Biochemist: Which surface does this minibinder cover? The target is the transcriptional regulator LmrA/YxaF-like C-terminal domain-containing protein from Calditerricola satsumensis.

Target sequence: MLKPPHVSLQECSKHELGLAVVDHLVQLWKHELIENILQSNLDPKTKLNRMLEWVIEYHRKTEGKRGCPFGNLALEMSEHDEAFRAKINELFKTWVDHLTPVLKELMHQEKFEQELCPEKWAQALVSTIEGGILLMKNHLDLQVLQNVIDVIRIQLRLVNPRDK

Starting binder, 64 residues: MDEEDEYDEILKKQLVDIIEYLDEIRDEDGDPFNPGITPEDIEEIFDSDEETAEKFLEEFKKNQ

A model of the two together, with the target as the first chain:
Amino acid sequence: MLKPPHVSLQECSKHELGLAVVDHLVQLWKHELIENILQSNLDPKTKLNRMLEWVIEYHRKTEGKRGCPFGNLALEMSEHDEAFRAKINELFKTWVDHLTPVLKELMHQEKFEQELCPEKWAQALVSTIEGGILLMKNHLDLQVLQNVIDVIRIQLRLVNPRDK
Amino acid sequence: MDEEDEYDEILKKQLVDIIEYLDEIRDEDGDPFNPGITPEDIEEIFDSDEETAEKFLEEFKKNQ
């Protein structure tokens, strides 16, 4: 006995439009974060500072109310739609993959523990940023994200003692 | 509300939020990154039949 198809055929154009809109946003994200920051010729501390500034500025423009569109889609769509799950999975994998060499270079320059895995650290860093955004959205307060970013900057040794 | 209606509402809300954001950001020339579709278009598409949605999709693809 065949299981009846879901309503997928009836909704193909809405689903395809949704994927296309998300693809458009993904391309903008790749341009601004991956190409212009993480793949630049800047030193790793400058790259990481610019990434963190880019993140906070993104959410300042939305007054801390919208959250990360990719994080929102991951939480809302992953159990319901394999195409959206895979697309967002690829985005976060791309972020981790381009962060990894930046963190590896930082670890060498700042003499972090050699046993620290830069790939796992990159994943933890992305997760910490997304968690900070979740808390910001829940609190309706951009300062929550700023507090998380301040801690990240300390952990990565991005704080300049002379500025304090 | 059945599972399909709940899914459509979740997707619609996410797309509206994305499109509103794309209206707010600007490229180097001062033009918005929005691909020429409005939040109202998204609402209309989700209230319409497949043929109407296909027309919007084709228009969106042309504007890429």

Structural biologist: A mostly helical face, where the target's nonpolar Leu17, Val21, Leu25 and Met77 lie among polar residues such as Ser13, His24 and Arg66. Every structure and binding effect we discuss is a computed prediction, not a measurement.

Biochemist: Call the best design so far the parent. The first mutant has asparagine in place of Ile25, a loop residue grazing target Leu28 and Lys61. Would you expect weaker binding?

Structural biologist: No, I would expect better binding, and this becomes the parent. Asn25 rests against target Leu28, as binder Tyr21 and Leu22 now do, although binder Glu24 loses its salt bridge to target Arg66. A small polar residue may help the loop settle.

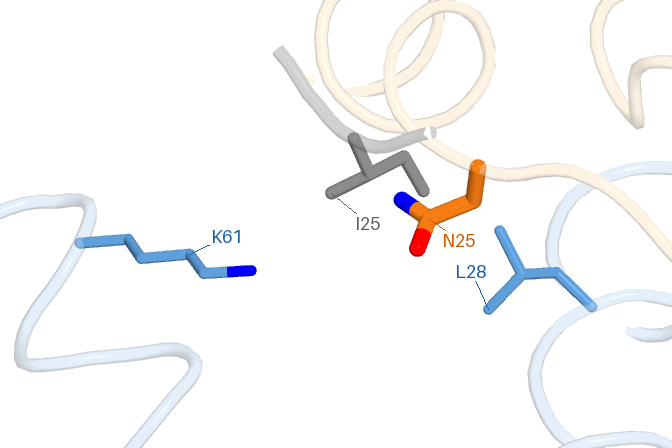
Asparagine (orange) in place of Ile25 (gray), with target Leu28 and Lys61 (blue). These views use one predicted model apiece and draw its polar contacts as dashes; a bond that most other predictions lack is treated as absent in the text.

Biochemist: Characterise leucine in place of Ile18, tyrosine in place of Asn25 and threonine in place of Ala53. Ile18, in helix 1, meets target Val21 and Leu25; Asn25 meets target Leu28; Ala53, in helix 3, skims target Ser13 and Lys14.

Structural biologist: Unfavourable: predicted binding suffers. Leu18 additionally reaches target Pro69 and Leu73, Tyr25 keeps its partner, and Thr53 sits more firmly against both of its own. The added contacts don't explain the decline.

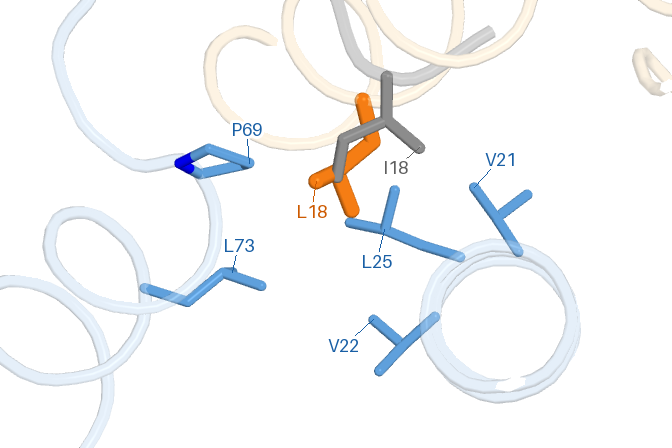
Leucine in place of Ile18, with target Val21, Leu25, Pro69 and Leu73.

Biochemist: Tyr7, in helix 1, leans on target His80. Does tryptophan in place of Tyr7 outperform the parent?

Structural biologist: No, computed performance is on par, so the parent stays. Trp7 leans on the same histidine, and its larger ring seems to add nothing.

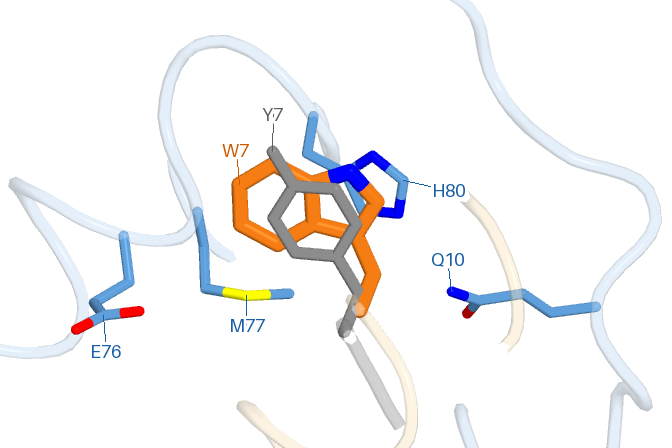
Tryptophan in place of Tyr7, with target Glu76, Met77 and His80.

Biochemist: Is the binder improved by threonine in place of Pro35 and tryptophan in place of Glu50? The loop proline touches target His24. The glutamate, in helix 3, touches target Leu9 and Gln10 and hydrogen-bonds to target Ser13.

Structural biologist: It appears not; modelled binding worsens. Thr35 keeps its contact, but Trp50 loses target Ser13. That missing hydrogen bond could matter, as could a looser loop; this mutant cannot separate them.

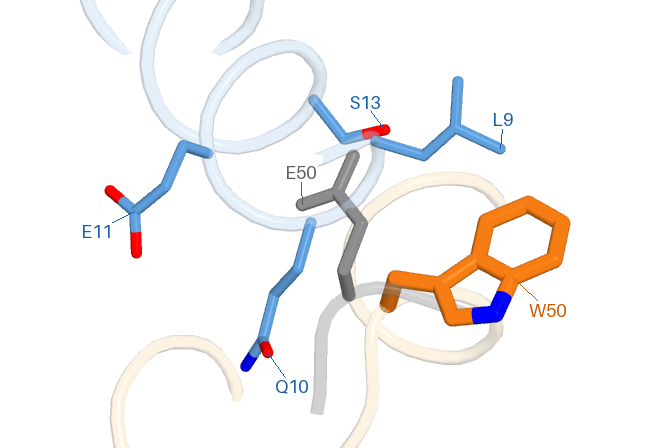
Tryptophan in place of Glu50, with target Leu9, Gln10, Glu11 and Ser13.

Biochemist: Asp17, in helix 1, forms a salt bridge with target Arg66, and Phe60, in helix 3, covers target Leu17 and Ala20. Would you anticipate weaker binding with glutamate in place of Asp17 and tyrosine in place of Phe60?

Structural biologist: No, comparable binding is predicted, and neither is kept. Glu17 touches the arginine without the bridge. Tyr60 leaves target Leu17 and hydrogen-bonds to target His24, while binder Gln64 loses its bond there. Gains and losses may cancel.

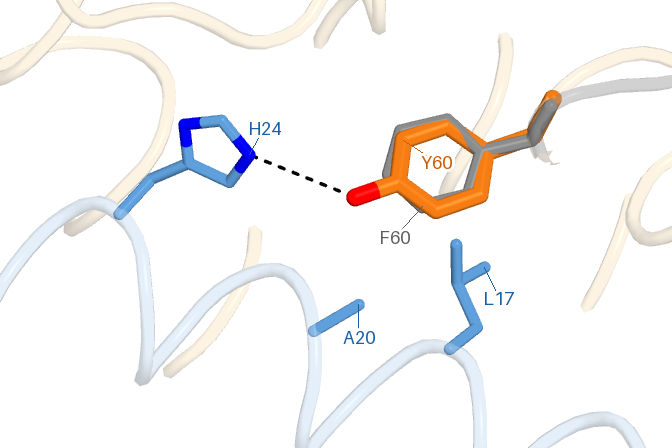
Tyrosine in place of Phe60, with target Leu17, Ala20 and His24.

Biochemist: What is the effect of leucine in place of Pro35, which lies against target His24?

Structural biologist: Unfavourable, by the prediction. Leu35 still meets the histidine, but binder Tyr21 comes away from target Leu25 and Leu28. Proline restricts the backbone, so it may hold a loop shape that supports contacts elsewhere.

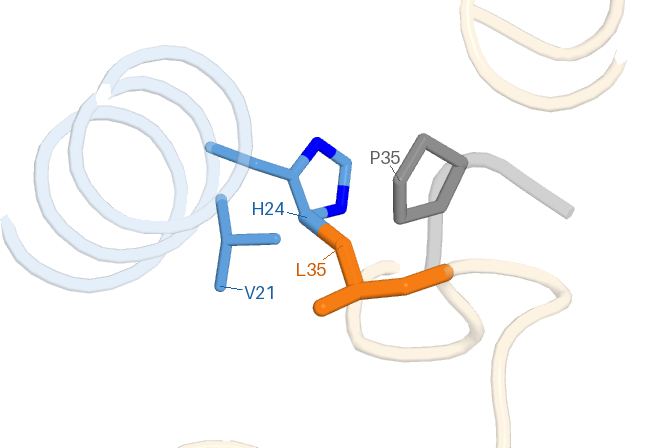
Leucine in place of Pro35, with target Val21 and His24.

Biochemist: In that loop, Phe33 touches target Gln27, Leu28 and His31, its backbone hydrogen-bonding to target His24, while Ile37 brushes target Leu17 and Val21. Do aspartate in place of Phe33 and methionine in place of Ile37 beat the parent?

Structural biologist: No, they are predicted to be about level with it, so it stands. Asp33 keeps the backbone bond and target Leu28 but sits near the like charge of target Glu32. Met37 settles on target Leu17, perhaps compensating.

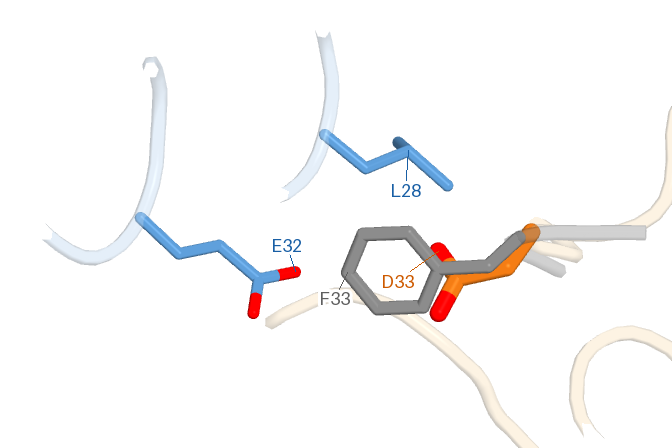
Aspartate in place of Phe33, with target Leu28 and Glu32 and the parent overlaid on the new pose.

Biochemist: Leu57, in helix 3, lies across target Ser13, Glu16 and Leu17. Does aspartate in place of Leu57 help?

Structural biologist: Apparently not; computed binding worsens. Asp57 finds no lasting partner, and the binder shifts. A short carboxylate probably suits neither the target's leucine nor its glutamate.

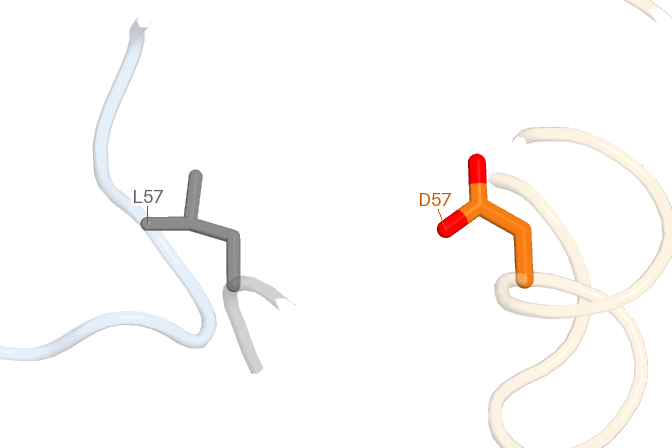
Aspartate in place of Leu57, with the parent overlaid on the new pose.

Biochemist: Would you expect histidine in place of Glu28, a loop residue touching target His31, to weaken binding?

Structural biologist: Yes, far weaker binding is expected. The mutant cannot be placed reliably on the target, so there are no trustworthy contacts to explain why.

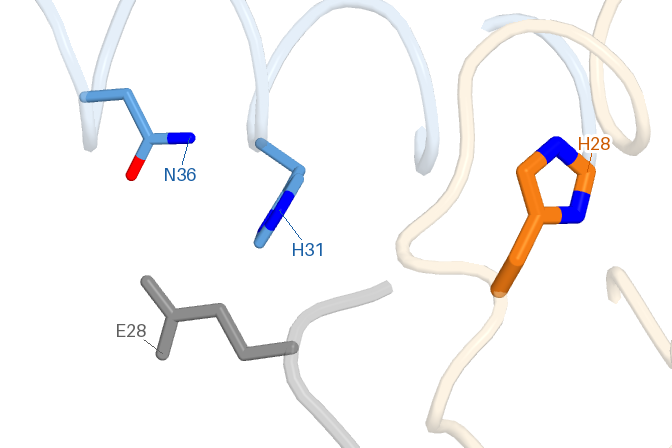
Histidine in place of Glu28, overlaid on the parent's pose, with target His31 and Asn36.

Biochemist: Characterise phenylalanine in place of Tyr7, leucine in place of Ile19 in the same helix, and arginine in place of Glu28. The originals touch target His80, Val21 and His31, respectively.

Structural biologist: Strongly unfavourable for predicted binding, and again the binder's placement is uncertain. Position 28 is a suspect, given the histidine result, but the other swaps may contribute.

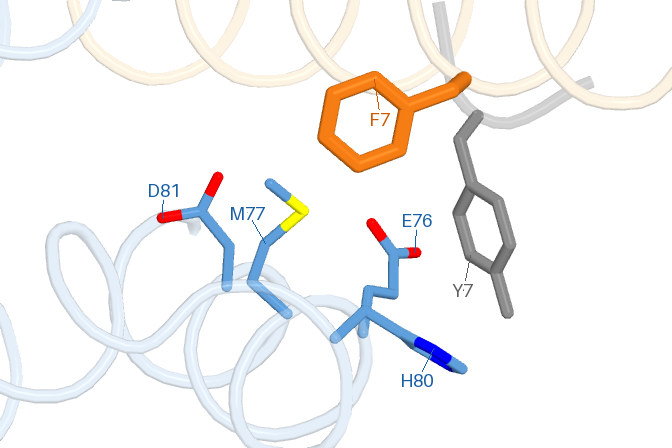
Phenylalanine in place of Tyr7, with target Met77, His80 and Asp81.

Biochemist: The loop's Asp27 only just reaches target His31. Does glutamate in place of Asp27 outperform the parent?

Structural biologist: No, it is predicted to underperform. Glu27 holds no consistent contact, binder Leu22 loses target His24, and binder Phe56 loses target Leu17. With charge unchanged, the extra length may disturb the loop.

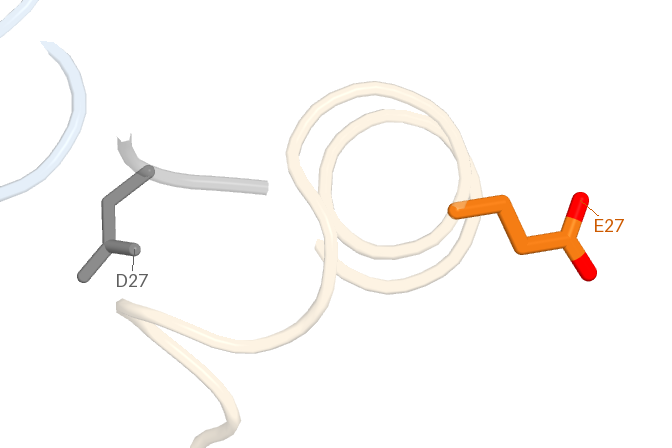
Glutamate in place of Asp27, with the parent overlaid on the new pose.

Biochemist: Is the binder improved by glutamine in place of Tyr21, serine in place of Glu28 and methionine in place of Phe33? Tyr21, in helix 1, touches target Leu25, Leu28 and Tyr58. Glu28 meets target His31, and Phe33 meets target His24, Gln27, Leu28 and His31.

Structural biologist: It appears so; modelled binding improves, and all three enter the parent. Gln21 hydrogen-bonds to target Tyr58 and the backbone of target Gly67, nestling against target Thr62, Arg66 and Pro69. Ser28 hydrogen-bonds to target Glu32 and Asn36. Met33 retains target Leu28 and the backbone bond to target His24. The new polar pairings plausibly help, though no single swap can take the credit.

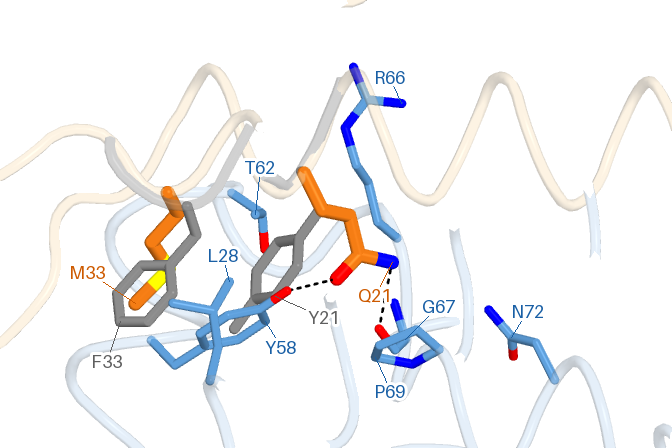
Glutamine in place of Tyr21 and methionine in place of Phe33, with target Leu28, Tyr58, Arg66 and Gly67 and the earlier binder overlaid on the new pose.

Biochemist: Would you anticipate weaker binding with isoleucine in place of Leu57, which still covers target Ser13, Glu16 and Leu17?

Structural biologist: No, comparable binding is expected, and leucine stays. Ile57 covers the same residues, suggesting that a nonpolar side chain of this size suffices with either branching.

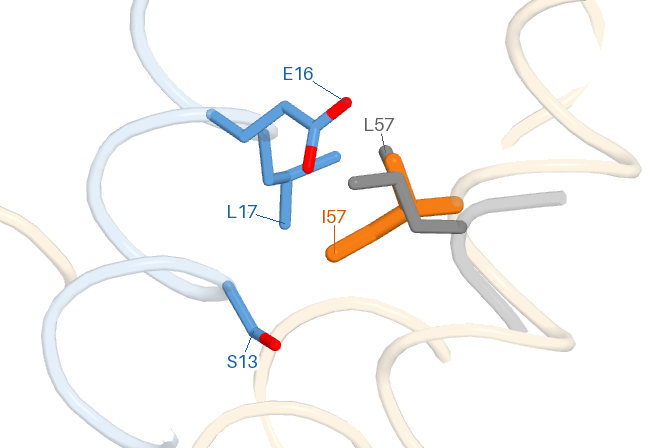
Isoleucine in place of Leu57, with target Ser13, Glu16 and Leu17.

Biochemist: How would you describe lysine in place of Glu4 with alanine in place of Ile45? Glu4, in helix 1, lies near target Glu11, and Ile45, in helix 2, rests on target Leu17.

Structural biologist: Favourable: predicted binding improves, making this the parent. Lys4 forms a salt bridge with target Glu11, though it is also near the positive target Lys14. Ala45 hardly reaches the target, and binder Lys61 loses its bridge to target Glu16. Turning repulsion into attraction is a plausible reason, but the alanine's share is unknown.

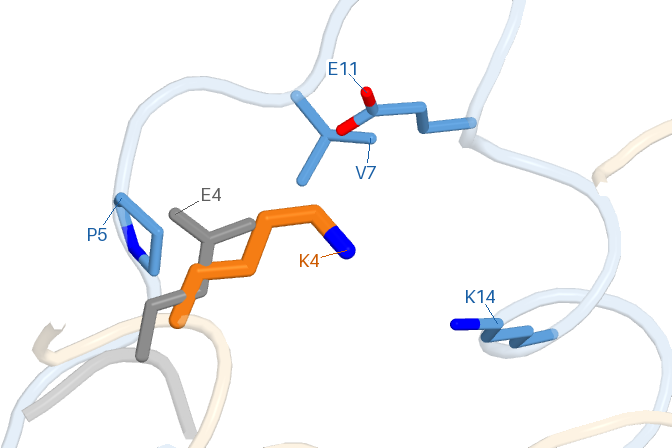
Lysine in place of Glu4, with target Val7, Glu11 and Lys14.

Biochemist: In this parent Pro35 still touches target His24. Does leucine in place of Pro35 come out ahead here?

Structural biologist: No, it falls behind in computed binding. Leu35 keeps the contact, but binder Met33 loses its backbone bond to that histidine. This again suggests that proline shapes the loop.

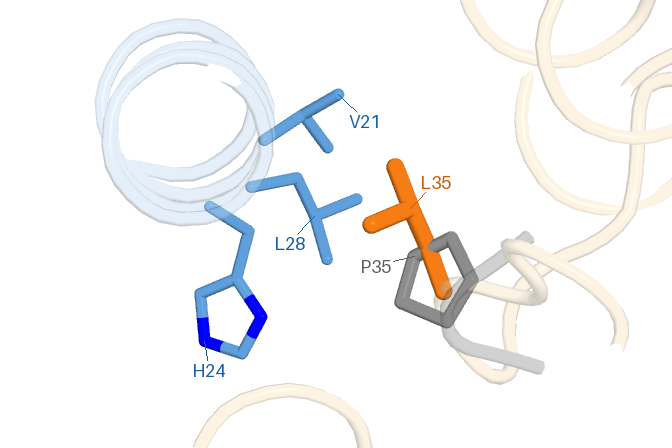
Leucine in place of Pro35, with target Val21, His24 and Leu28.

Biochemist: Is anything gained by asparagine in place of Asp17, arginine in place of Gln21 and phenylalanine in place of Leu57? Asp17 pairs with target Arg66, Gln21 bonds to target Tyr58 and Gly67, and Leu57 covers target Ser13, Glu16 and Leu17.

Structural biologist: It appears not; predicted binding worsens sharply. Asn17 trades the salt bridge for a hydrogen bond. Arg21 loses the bond to target Tyr58 and brings positive charge against target Arg66, while Phe57 exchanges target Ser13 for Ala20. A poorer charge match is a reasonable guess, but the bulky ring could also contribute.

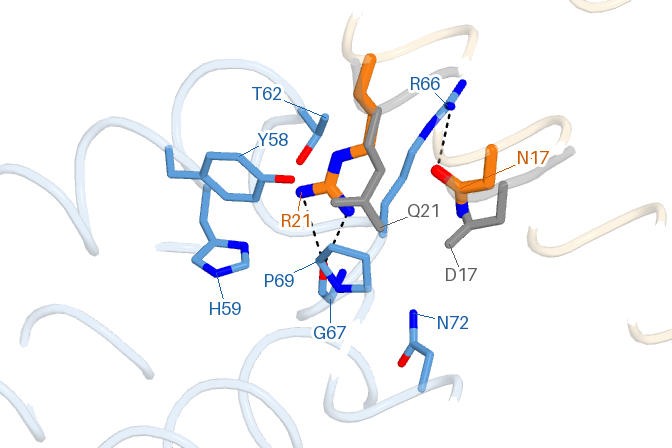
Arginine in place of Gln21 and asparagine in place of Asp17, with target Tyr58, Thr62, Arg66 and Gly67.

Biochemist: Which design is best overall?

Structural biologist: The parent carrying Lys4, Gln21, Asn25, Ser28, Met33 and Ala45. It is predicted to bind far better than the starting binder, with a confidently modelled interface.

Its sequence: MDEKDEYDEILKKQLVDIIEQLDENRDSDGDPMNPGITPEDIEEAFDSDEETAEKFLEEFKKNQ

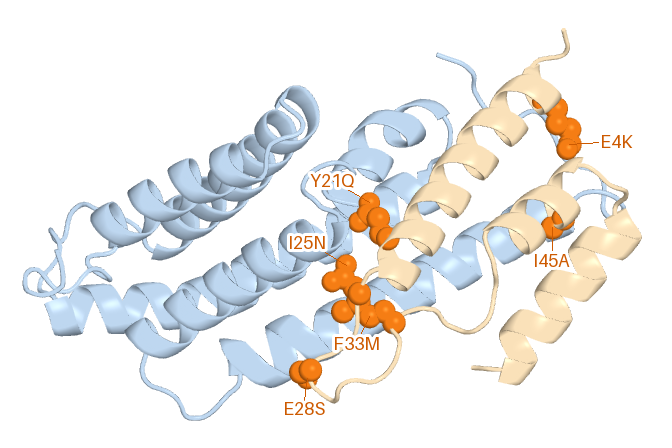
The whole final complex, with the target pale blue, the binder pale orange and side chains that differ from the start as orange spheres.

Biochemist: So what does this target want from a binder?

Structural biologist: The predictions favour a nonpolar centre, with binder Leu11, Leu15, Ile18 and Phe60 covering target Met77, Val21, Leu25 and Leu17, and leucine or isoleucine at binder position 57. Around it they favour matched polar groups: binder Asp17, Glu20 and Glu24 around target Arg66, binder Asn25 by target Tyr58, and binder Glu50 on target Ser13. Binder Lys4, Gln21 and Ser28 find partners in target Glu11, Tyr58 and Glu32, respectively, though each arrives alongside other swaps.

In the binder's loop, they favour keeping Pro35 and Asp27, and disfavour histidine, and possibly arginine, at 28. They also argue against aspartate at binder position 57 and, less certainly, against a positive charge facing target Arg66.